Mutating a minibinder against a bacterial zinc protease

The target is a bacterial ATP-dependent zinc protease, possibly a single domain of it.

Target sequence: MPDHLLVGWREWLSLPELGIRAIKAKIDTGARTSALHAFMVEPFEKDGKEWVRFSMHPKQRNNDLVIQCEAPILDQRMVTDSGGHQEMRYVIESLIVLGQKQWRAEFTLTSRDTMKFRMLLGRTALSDEYYVDPSASYIQGKPPKKSKPKKSTTKK

Starting binder sequence: QKRYRAEPYSRRDIISVLRKYASPEDREIVQQAISALENGGELNEEQLRKAREIVFEAARRQQ

This is the structural model for those sequences.
Amino acid sequence: MPDHLLVGWREWLSLPELGIRAIKAKIDTGARTSALHAFMVEPFEKDGKEWVRFSMHPKQRNNDLVIQCEAPILDQRMVTDSGGHQEMRYVIESLIVLGQKQWRAEFTLTSRDTMKFRMLLGRTALSDEYYVDPSASYIQGKPPKKSKPKKSTTKK
Amino acid sequence: QKRYRAEPYSRRDIISVLRKYASPEDREIVQQAISALENGGELNEEQLRKAREIVFEAARRQQ
Repeated sequence: MPDHLLVGWREWLSLPELGIRAIKAKIDTGARTSALHAFMVEPFEKDGKEWVRFSMHPKQRNNDLVIQCEAPILDQRMVTDSGGHQEMRYVIESLIVLGQKQWRAEFTLTSRDTMKFRMLLGRTALSDEYYVDPSASYIQGKPPKKSKPKKSTTKK
Repeated sequence: QKRYRAEPYSRRDIISVLRKYASPEDREIVQQAISALENGGELNEEQLRKAREIVFEAARRQQ
């Protein structure tokens, strides 16, 4: 019995170490490395190590909510887009929760070309444990928030 | 050298936060920053420092 998990072309996931309970992600099998849309990206030093702080809008199509995140810098990577322009991007590592599974993955931080989705989940973050259904969305459900009103489950 | 140019999508995010969260006493410098971003320009040091302050304060209040 395979342990593969079926995902749609887009899913909800959590990035708990960044304080992101729920974010929509595009499952992008055409990309090797995952990307998180960020702005106001600033490196800083903490305890002798390089860190990055950045801001992001966790809700798609909604800029009313902004959060600040911090993470150690894993790498800095030059990325060339399809137009030949180069961008230096910070790379971080963080825990991903998708459905019932969680694992650590690398993301670049970018302000380019993720305007429809705040996150793209690339191949290196998707092991052979997942099958992608290009016609489905959010198969793994939305991360839970505050407990639902189960207090009134009973009789009435 | 290691300067990151603000991308069009980042400009929209910054402008949105400045419009929503800037306090009245920062109105003039914020207007200058928004105008620069809308015109494809870059923020000078003072404008950038103020914009960062406003964005970080907005995020802090929402934690």

Every complex described here is a model, and every binding outcome is a prediction drawn from such models.

Candidate 1 makes Lys2Arg, Val55Met and Phe56Met in the binder and ranks worse than the start. Loop residue Lys2 has no steady contact, while in helix 3 Val55 rests on target Phe39 and Met40, and Phe56 on target Gln68. Flexible methionines may fit less snugly, but no reliable pose emerges to check this.

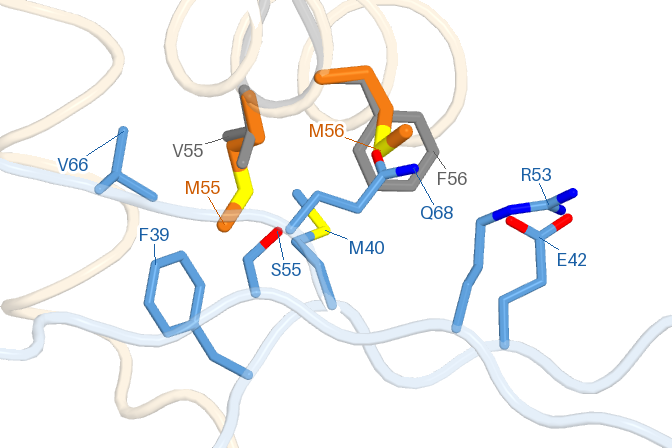
Val55Met and Phe56Met overlaid near target Phe39, Met40 and Gln68, with old side chains gray, new ones orange and target residues blue. Dashes in these pictures mark polar contacts in a single prediction; a bond that most other predictions lack is treated as absent in the text.

Candidate 2, with Glu7Tyr, Tyr9Ile and Ala59Val, also has lower predicted affinity. Originally, loop residue Glu7 lies near the like-charged target Glu87, strand residue Tyr9 grazes target Ser111, and Ala59 in helix 3 meets target Val66 and Ile67. Removing the charge clash is not enough here, and the uncertain placement leaves the cause open.

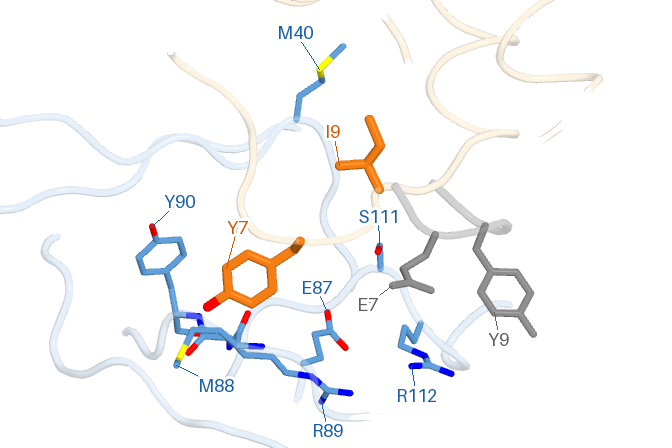
Glu7Tyr and Tyr9Ile overlaid near target Glu87 and Ser111.

Candidate 3 pairs Glu7Ile with Asp13Tyr, which is predicted to be damaging. Asp13, in helix 1, lies against target Phe39 and His57 and hydrogen bonds to the histidine. The model cannot place the variant with confidence, so what the tyrosine does instead is unknown.

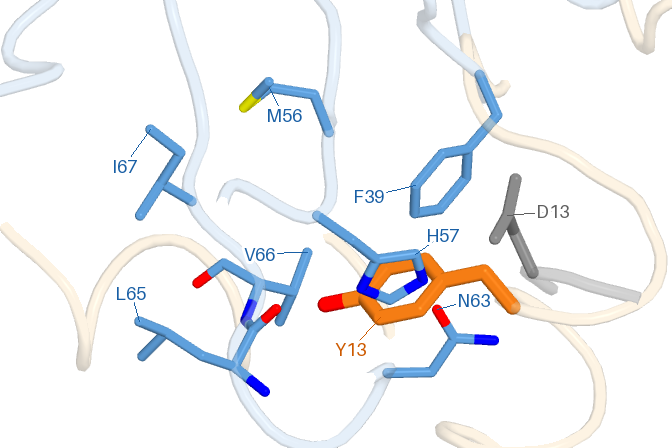
Asp13Tyr overlaid near target Phe39 and His57.

Candidate 4 combines Tyr9Phe, Ala51Pro, Phe56Arg and Gln62Glu, and ranks worse, with no dependable pose. In helix 3, Ala51 only brushes target Met40, while Gln62 touches target Leu65 and hydrogen bonds to the Val66 backbone. Proline could distort this helix, and glutamate lacks glutamine's hydrogen bond donor.

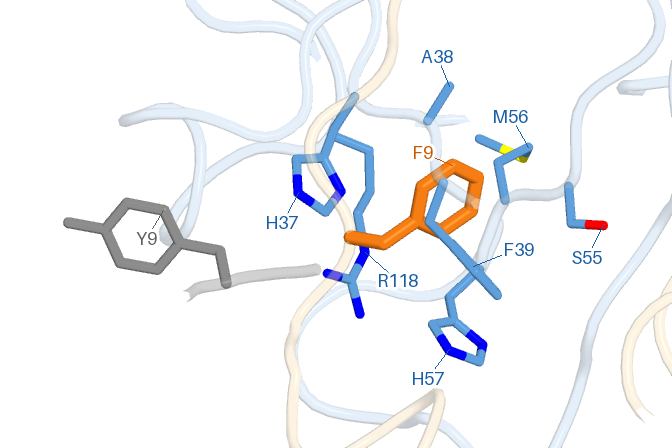
Tyr9Phe overlaid near target His37, Phe39 and His57.

For candidate 5, Ser16Thr and Lys20Tyr in helix 1, predicted affinity is lower. Ser16 skims target Asn63, and Lys20 lies against target Asp64. Losing a positive charge beside that aspartate may matter, though the new complex is too uncertain to say.

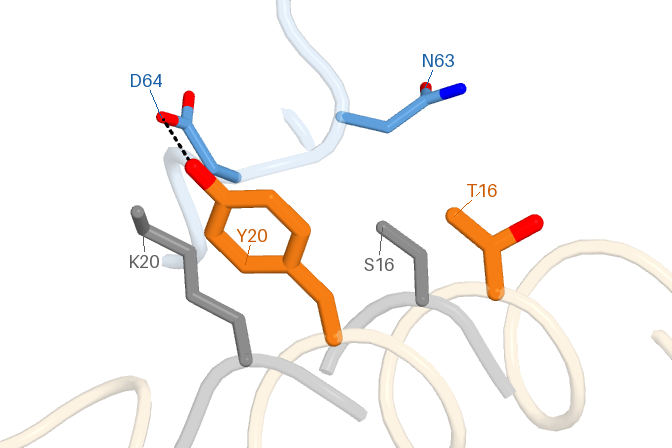
Lys20Tyr and Ser16Thr beside target Asn63 and Asp64.

Candidate 6 introduces Ser16Gly and Val55Pro and ranks worse. Glycine and proline both tend to destabilize helices, and Val55's contact with target Phe39 and Met40 is at stake. Without a trustworthy pose, these remain inferences.

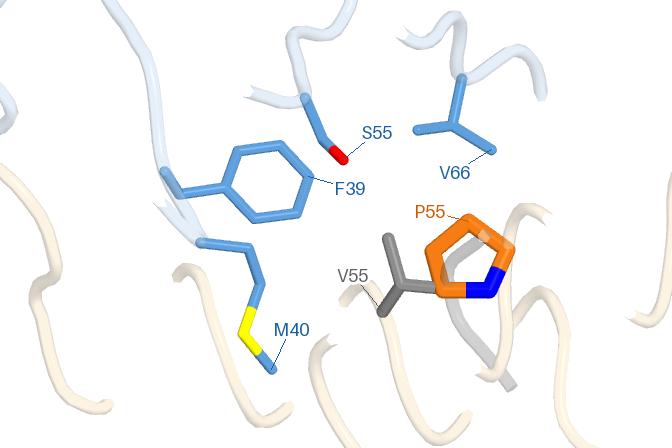
Val55Pro overlaid near target Phe39 and Met40.

In candidate 7, Glu7Gln and Ala51Leu are predicted to be damaging. Glutamine removes the charge near target Glu87, and leucine adds bulk near target Met40. The binding mode is unresolved and offers no explanation, and the start remains the running best.

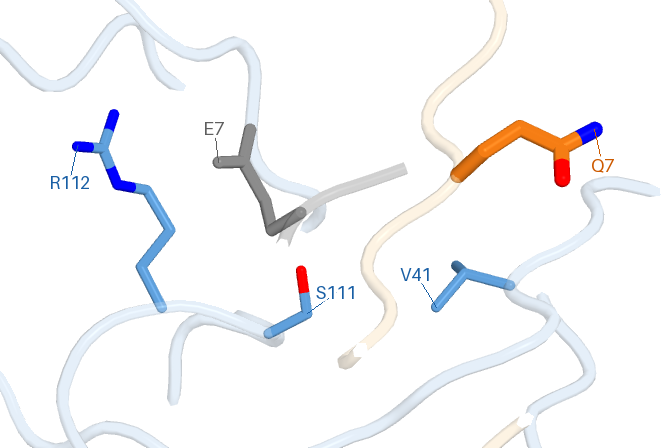
Glu7Gln overlaid near target Val41, Ser111 and Arg112.

Candidate 8 carries Ala6Gly, Ser10Asp, Phe56Ala and Gln62Asn. Predicted affinity is higher, and it becomes the running best. In the binder's strand, Asp10 keeps serine's contact with target Phe39 and adds backbone and side-chain hydrogen bonds to target Ser111. Loop position 6 still has no steady partner, Ala56 hardly reaches target Gln68, and Asn62 preserves glutamine's contacts. As the pose shifts, binder Tyr9 gains a hydrogen bond to target Arg112, while Val55 and Ala59 lose contact with target Phe39 and Val66, respectively. Better anchoring of the strand is a plausible reason, but no mutation is isolated.

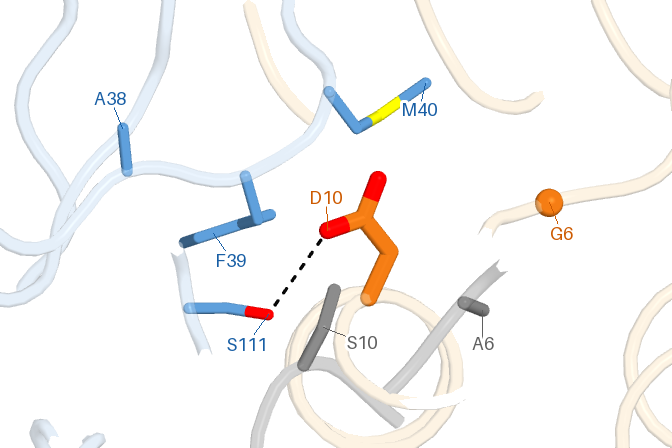
Ser10Asp and Ala6Gly with target Phe39, Met40 and Ser111.

Candidate 9 adds Pro8Met and Ile14Leu, ranks better, and is carried forward. Pro8, in the strand, has no steady contact, whereas Met8 forms a backbone hydrogen bond with target Val41 and touches Pro43. Unlike proline, methionine has a backbone NH, which may help it pair with the target's strand. In helix 1, Leu14 meets target Met40 as isoleucine does. The pose moves again: binder Tyr4 settles on target Met88 and Tyr90, and binder Tyr9 leaves target Ser111 and Arg112 for Met40.

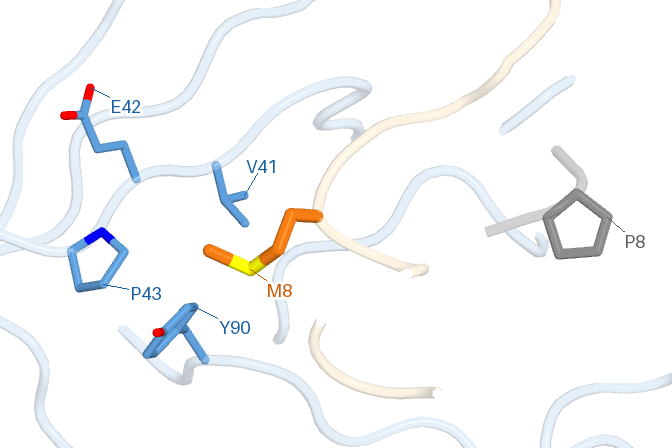
Pro8Met, with the old binder overlaid, beside target Val41, Pro43 and Tyr90.

With Met8Pro and Asp13Ala, candidate 10 has far lower predicted affinity. Pro8 still makes backbone hydrogen bonds, to target Met40 and Val41, but loses Pro43, and the backbone bond between binder Asp10 and target Phe39 disappears. Ala13 keeps target Phe39 but no longer reaches His57. Disturbed strand pairing, the smaller side chain at position 13, or both could be responsible.

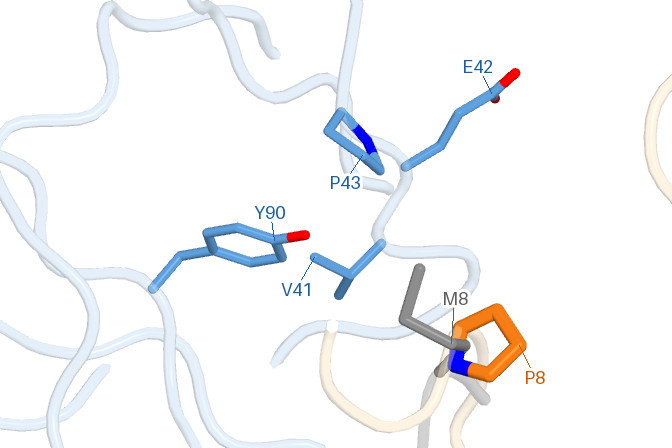
Met8Pro beside target Val41, Glu42 and Pro43.

Candidate 11, with Tyr9Arg, Asp13Thr and Tyr21His, ranks far worse. Arg9 leaves target Met40 to form a salt bridge with Asp113 and a hydrogen bond to the Met115 backbone, but it approaches the positive target Arg118. Thr13 hydrogen bonds to target His57 and gives up Phe39. In helix 1, His21 loses tyrosine's hydrogen bond to the backbone of target Asp64. The pose shifts, binder Met8 unpairs from target Val41, and binder Tyr4 trades target Met88 and Tyr90 for Met40. The new polar contacts apparently cannot repay these losses.

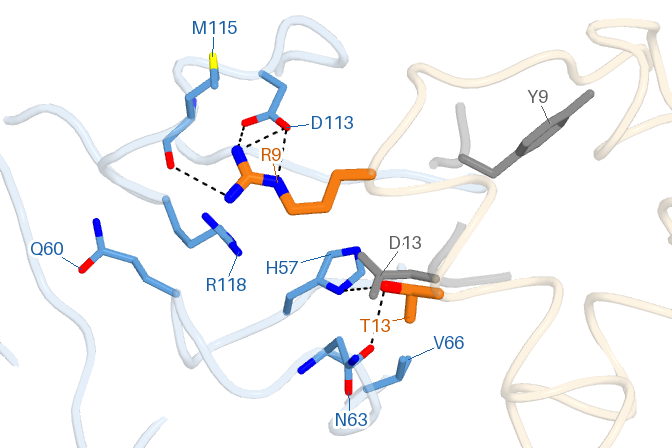
Tyr9Arg and Asp13Thr, with the old binder overlaid, near target His57, Asp113 and Arg118.

Candidate 12 makes Tyr4Met, Glu7Asp, Asp10Tyr and Arg52Gln, a set predicted to be severely damaging. In the loop, Met4 loses tyrosine's hold on target Met88 and Tyr90, and Asp7 moves off target Glu87 to graze Met88. Tyr10 still touches target Phe39 and Ser111 but lacks the backbone bond to Phe39. In helix 3, Gln52 swaps arginine's salt bridge with target Glu42 for a hydrogen bond and loses the bond to the Val41 backbone. Weaker attachment along this target strand may explain the drop.

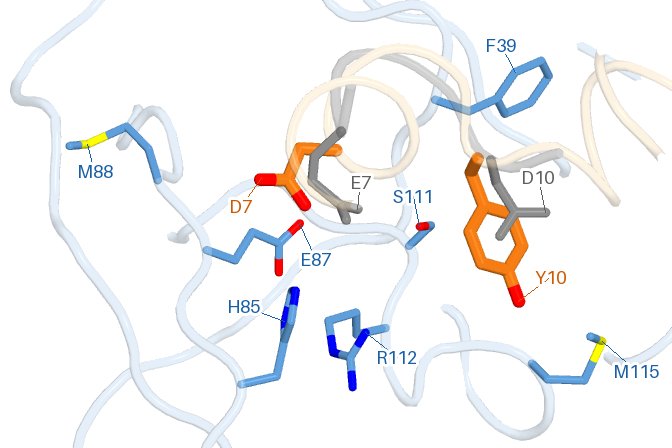
Asp10Tyr and Glu7Asp near target Phe39, Glu87 and Ser111.

Candidate 13 brings together Glu7Ile, Asp13Tyr and Arg52Ile. It is predicted to be advantageous and becomes the running best. Ile7 removes the repulsion with target Glu87 and lies against Glu42. Where aspartate touches only target Phe39 and His57, Tyr13 also reaches His37, Asn63 and Asp113 and hydrogen bonds to Arg118, its ring and hydroxyl suiting this aromatic and polar patch. Ile52 stays on target Met40 and Glu42 without arginine's polar bonds. Binder Met8 leaves target Pro43 and replaces Tyr4 on target Met88 and Tyr90, and the Gly6 backbone bonds to that Tyr90. Glu7Ile and Asp13Tyr rank worse in candidate 3, so their value probably depends on Ile52, the mutations adopted since, or both.

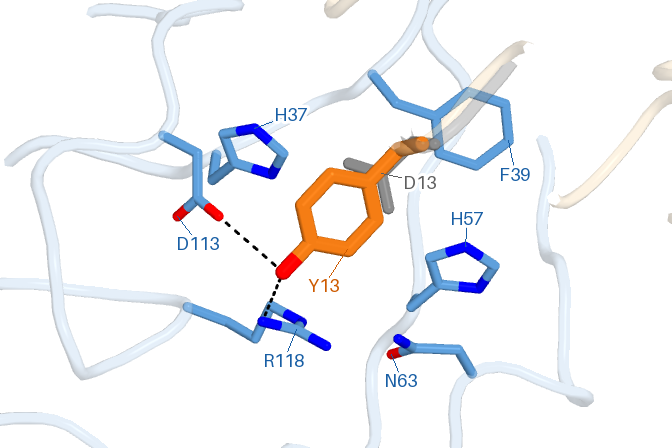
Asp13Tyr among target His37, Phe39, His57 and Arg118.

Predicted affinity is much lower for candidate 14, Leu14Tyr with Ala58Phe. Leu14 sits on target Met40, and Ala58 in helix 3 on target Val66. Large rings may overcrowd these sites, although no credible pose is available to show it.

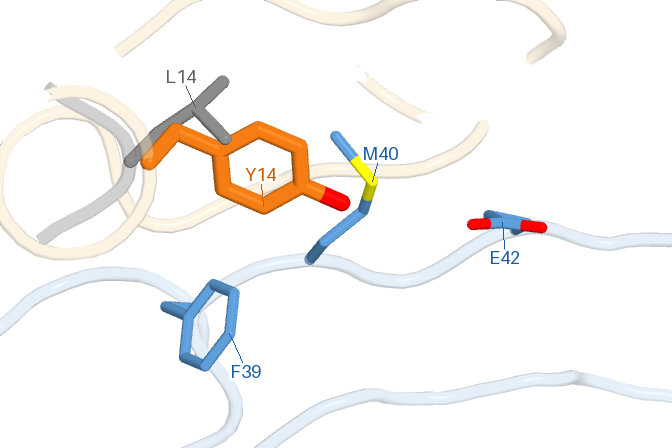
Leu14Tyr overlaid near target Phe39, Met40 and Glu42.

Candidate 15, with Ser23Lys, Gln31Glu and Glu46Ala, is predicted to be tolerated and ranks about the same. These positions, in a loop, helix 2 and helix 3, have no steady target contact before or after, which probably explains the neutral result. The running best is unchanged.

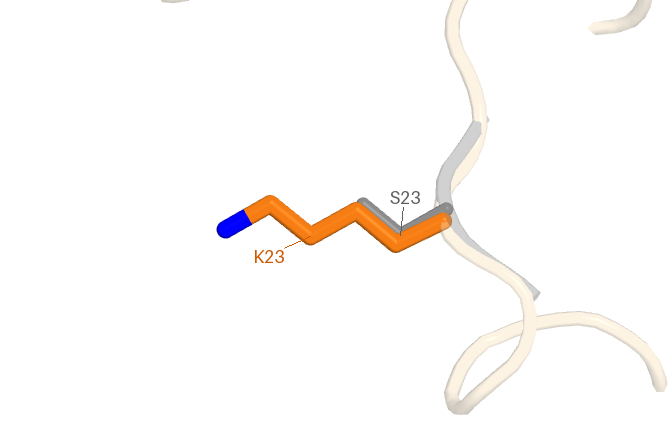
Ser23Lys, with no target residue close enough to draw.

Candidate 16 combines Met8Pro, Tyr13Glu and Asn62Lys and ranks far worse. It replaces the methionine on target Met88 and Tyr90, the ring on target Phe39 and His57, and the amide bonded to the backbone of target Val66. Glu13 might also be repelled by target Asp113, but the variant cannot be placed reliably.

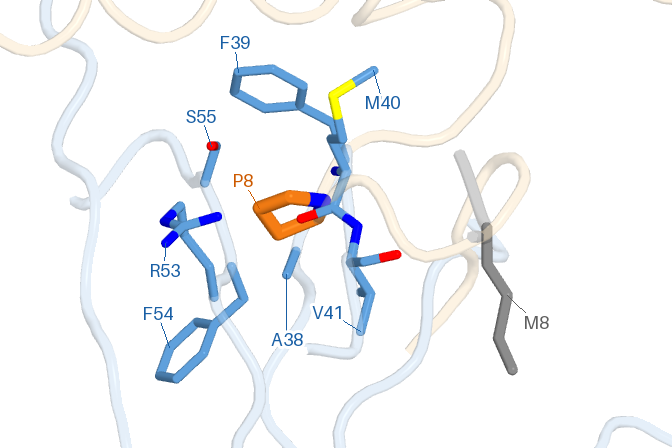
Met8Pro overlaid near target Phe39, Met40 and Val41.

Asp10Lys, Tyr13His and Leu48Ile give candidate 17 far lower predicted affinity and an uncertain pose. In the running best, Asp10 hydrogen bonds to target His37 and the Asp113 backbone, despite the nearby like charge. Lysine cannot accept such side-chain bonds, and histidine may be too short to reach target Arg118. Leu48, in helix 3, has only a glancing contact with target Met40.

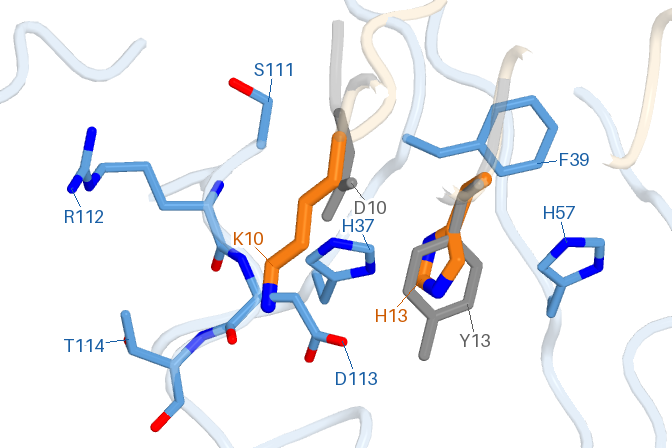
Asp10Lys and Tyr13His overlaid near target His37, Phe39 and Asp113.

Candidate 18 makes Ile7Leu, Tyr13Gly, Lys20Gly and Ala59Tyr, and is predicted to be strongly damaging. Leu7 retains the contact with target Glu42, but Gly13 scarcely touches target Phe39 and His57, and Gly20 loses lysine's salt bridge to target Asp64. Tyr59 keeps target Ile67 and Gln68 but not Val66. Binder Asp10 also loses its hydrogen bonds to target His37 and Asp113 and its contact with Ser111. Stripping side chains from helix 1 is a likely cause.

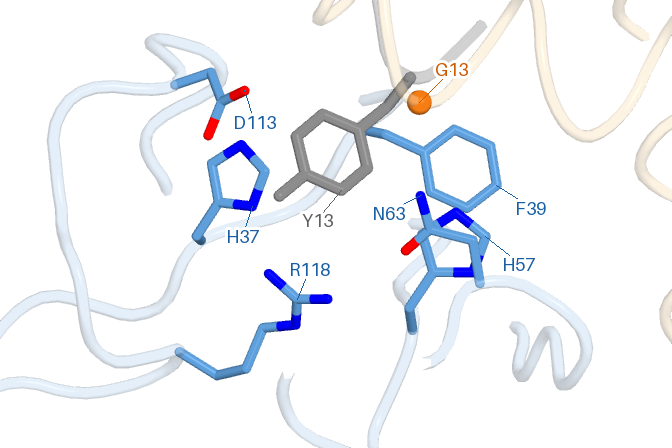
Tyr13Gly among target His37, Phe39, His57 and Arg118.

The overall best is candidate 13, which ranks far better than the start and has a confidently modeled interface. It carries Ala6Gly, Glu7Ile, Pro8Met, Ser10Asp, Asp13Tyr, Ile14Leu, Arg52Ile, Phe56Ala and Gln62Asn.

Final binder sequence: QKRYRGIMYDRRYLISVLRKYASPEDREIVQQAISALENGGELNEEQLRKAIEIVAEAARRNQ

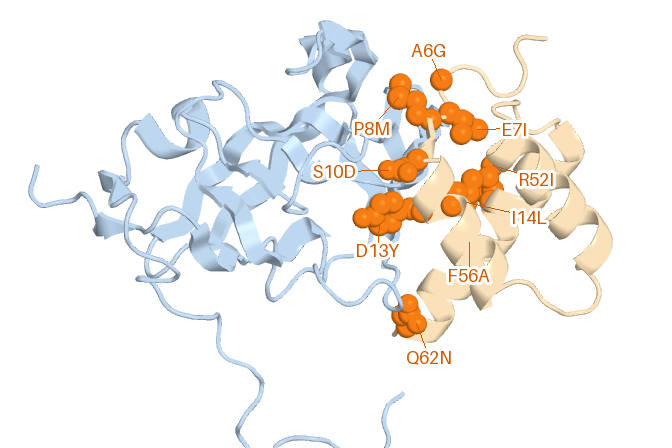
The final complex, with the target pale blue, the binder pale orange and side chains that differ from the start as orange spheres.

For this target, the predictions favor a binder strand that pairs with the backbone of target Phe39 and Val41. Along it, they favor methionine at position 8 against target Met88 and Tyr90, and a small hydrogen bond acceptor, aspartate, at 10 beside target His37. Once that strand is in place, they favor tyrosine at 13, spanning target His37, Phe39 and His57 and reaching Arg118. Aliphatic side chains at binder positions 7, 14, 17, 52 and 55 cover target Phe39, Met40 and Glu42. Binder Lys20 and Tyr21 hold target Asp64, while alanines at 58 and 59 and an amide at 62 fit the target stretch from Leu65 to Gln68.

The predictions argue against proline at position 8 or in helix 3, glycine in helix 1, large rings at 14, 58 or 59, and replacing Asp10 or Tyr13 once they are established. Because every mutation is tested alongside others, these preferences are inferred from combinations and may change with the surrounding sequence.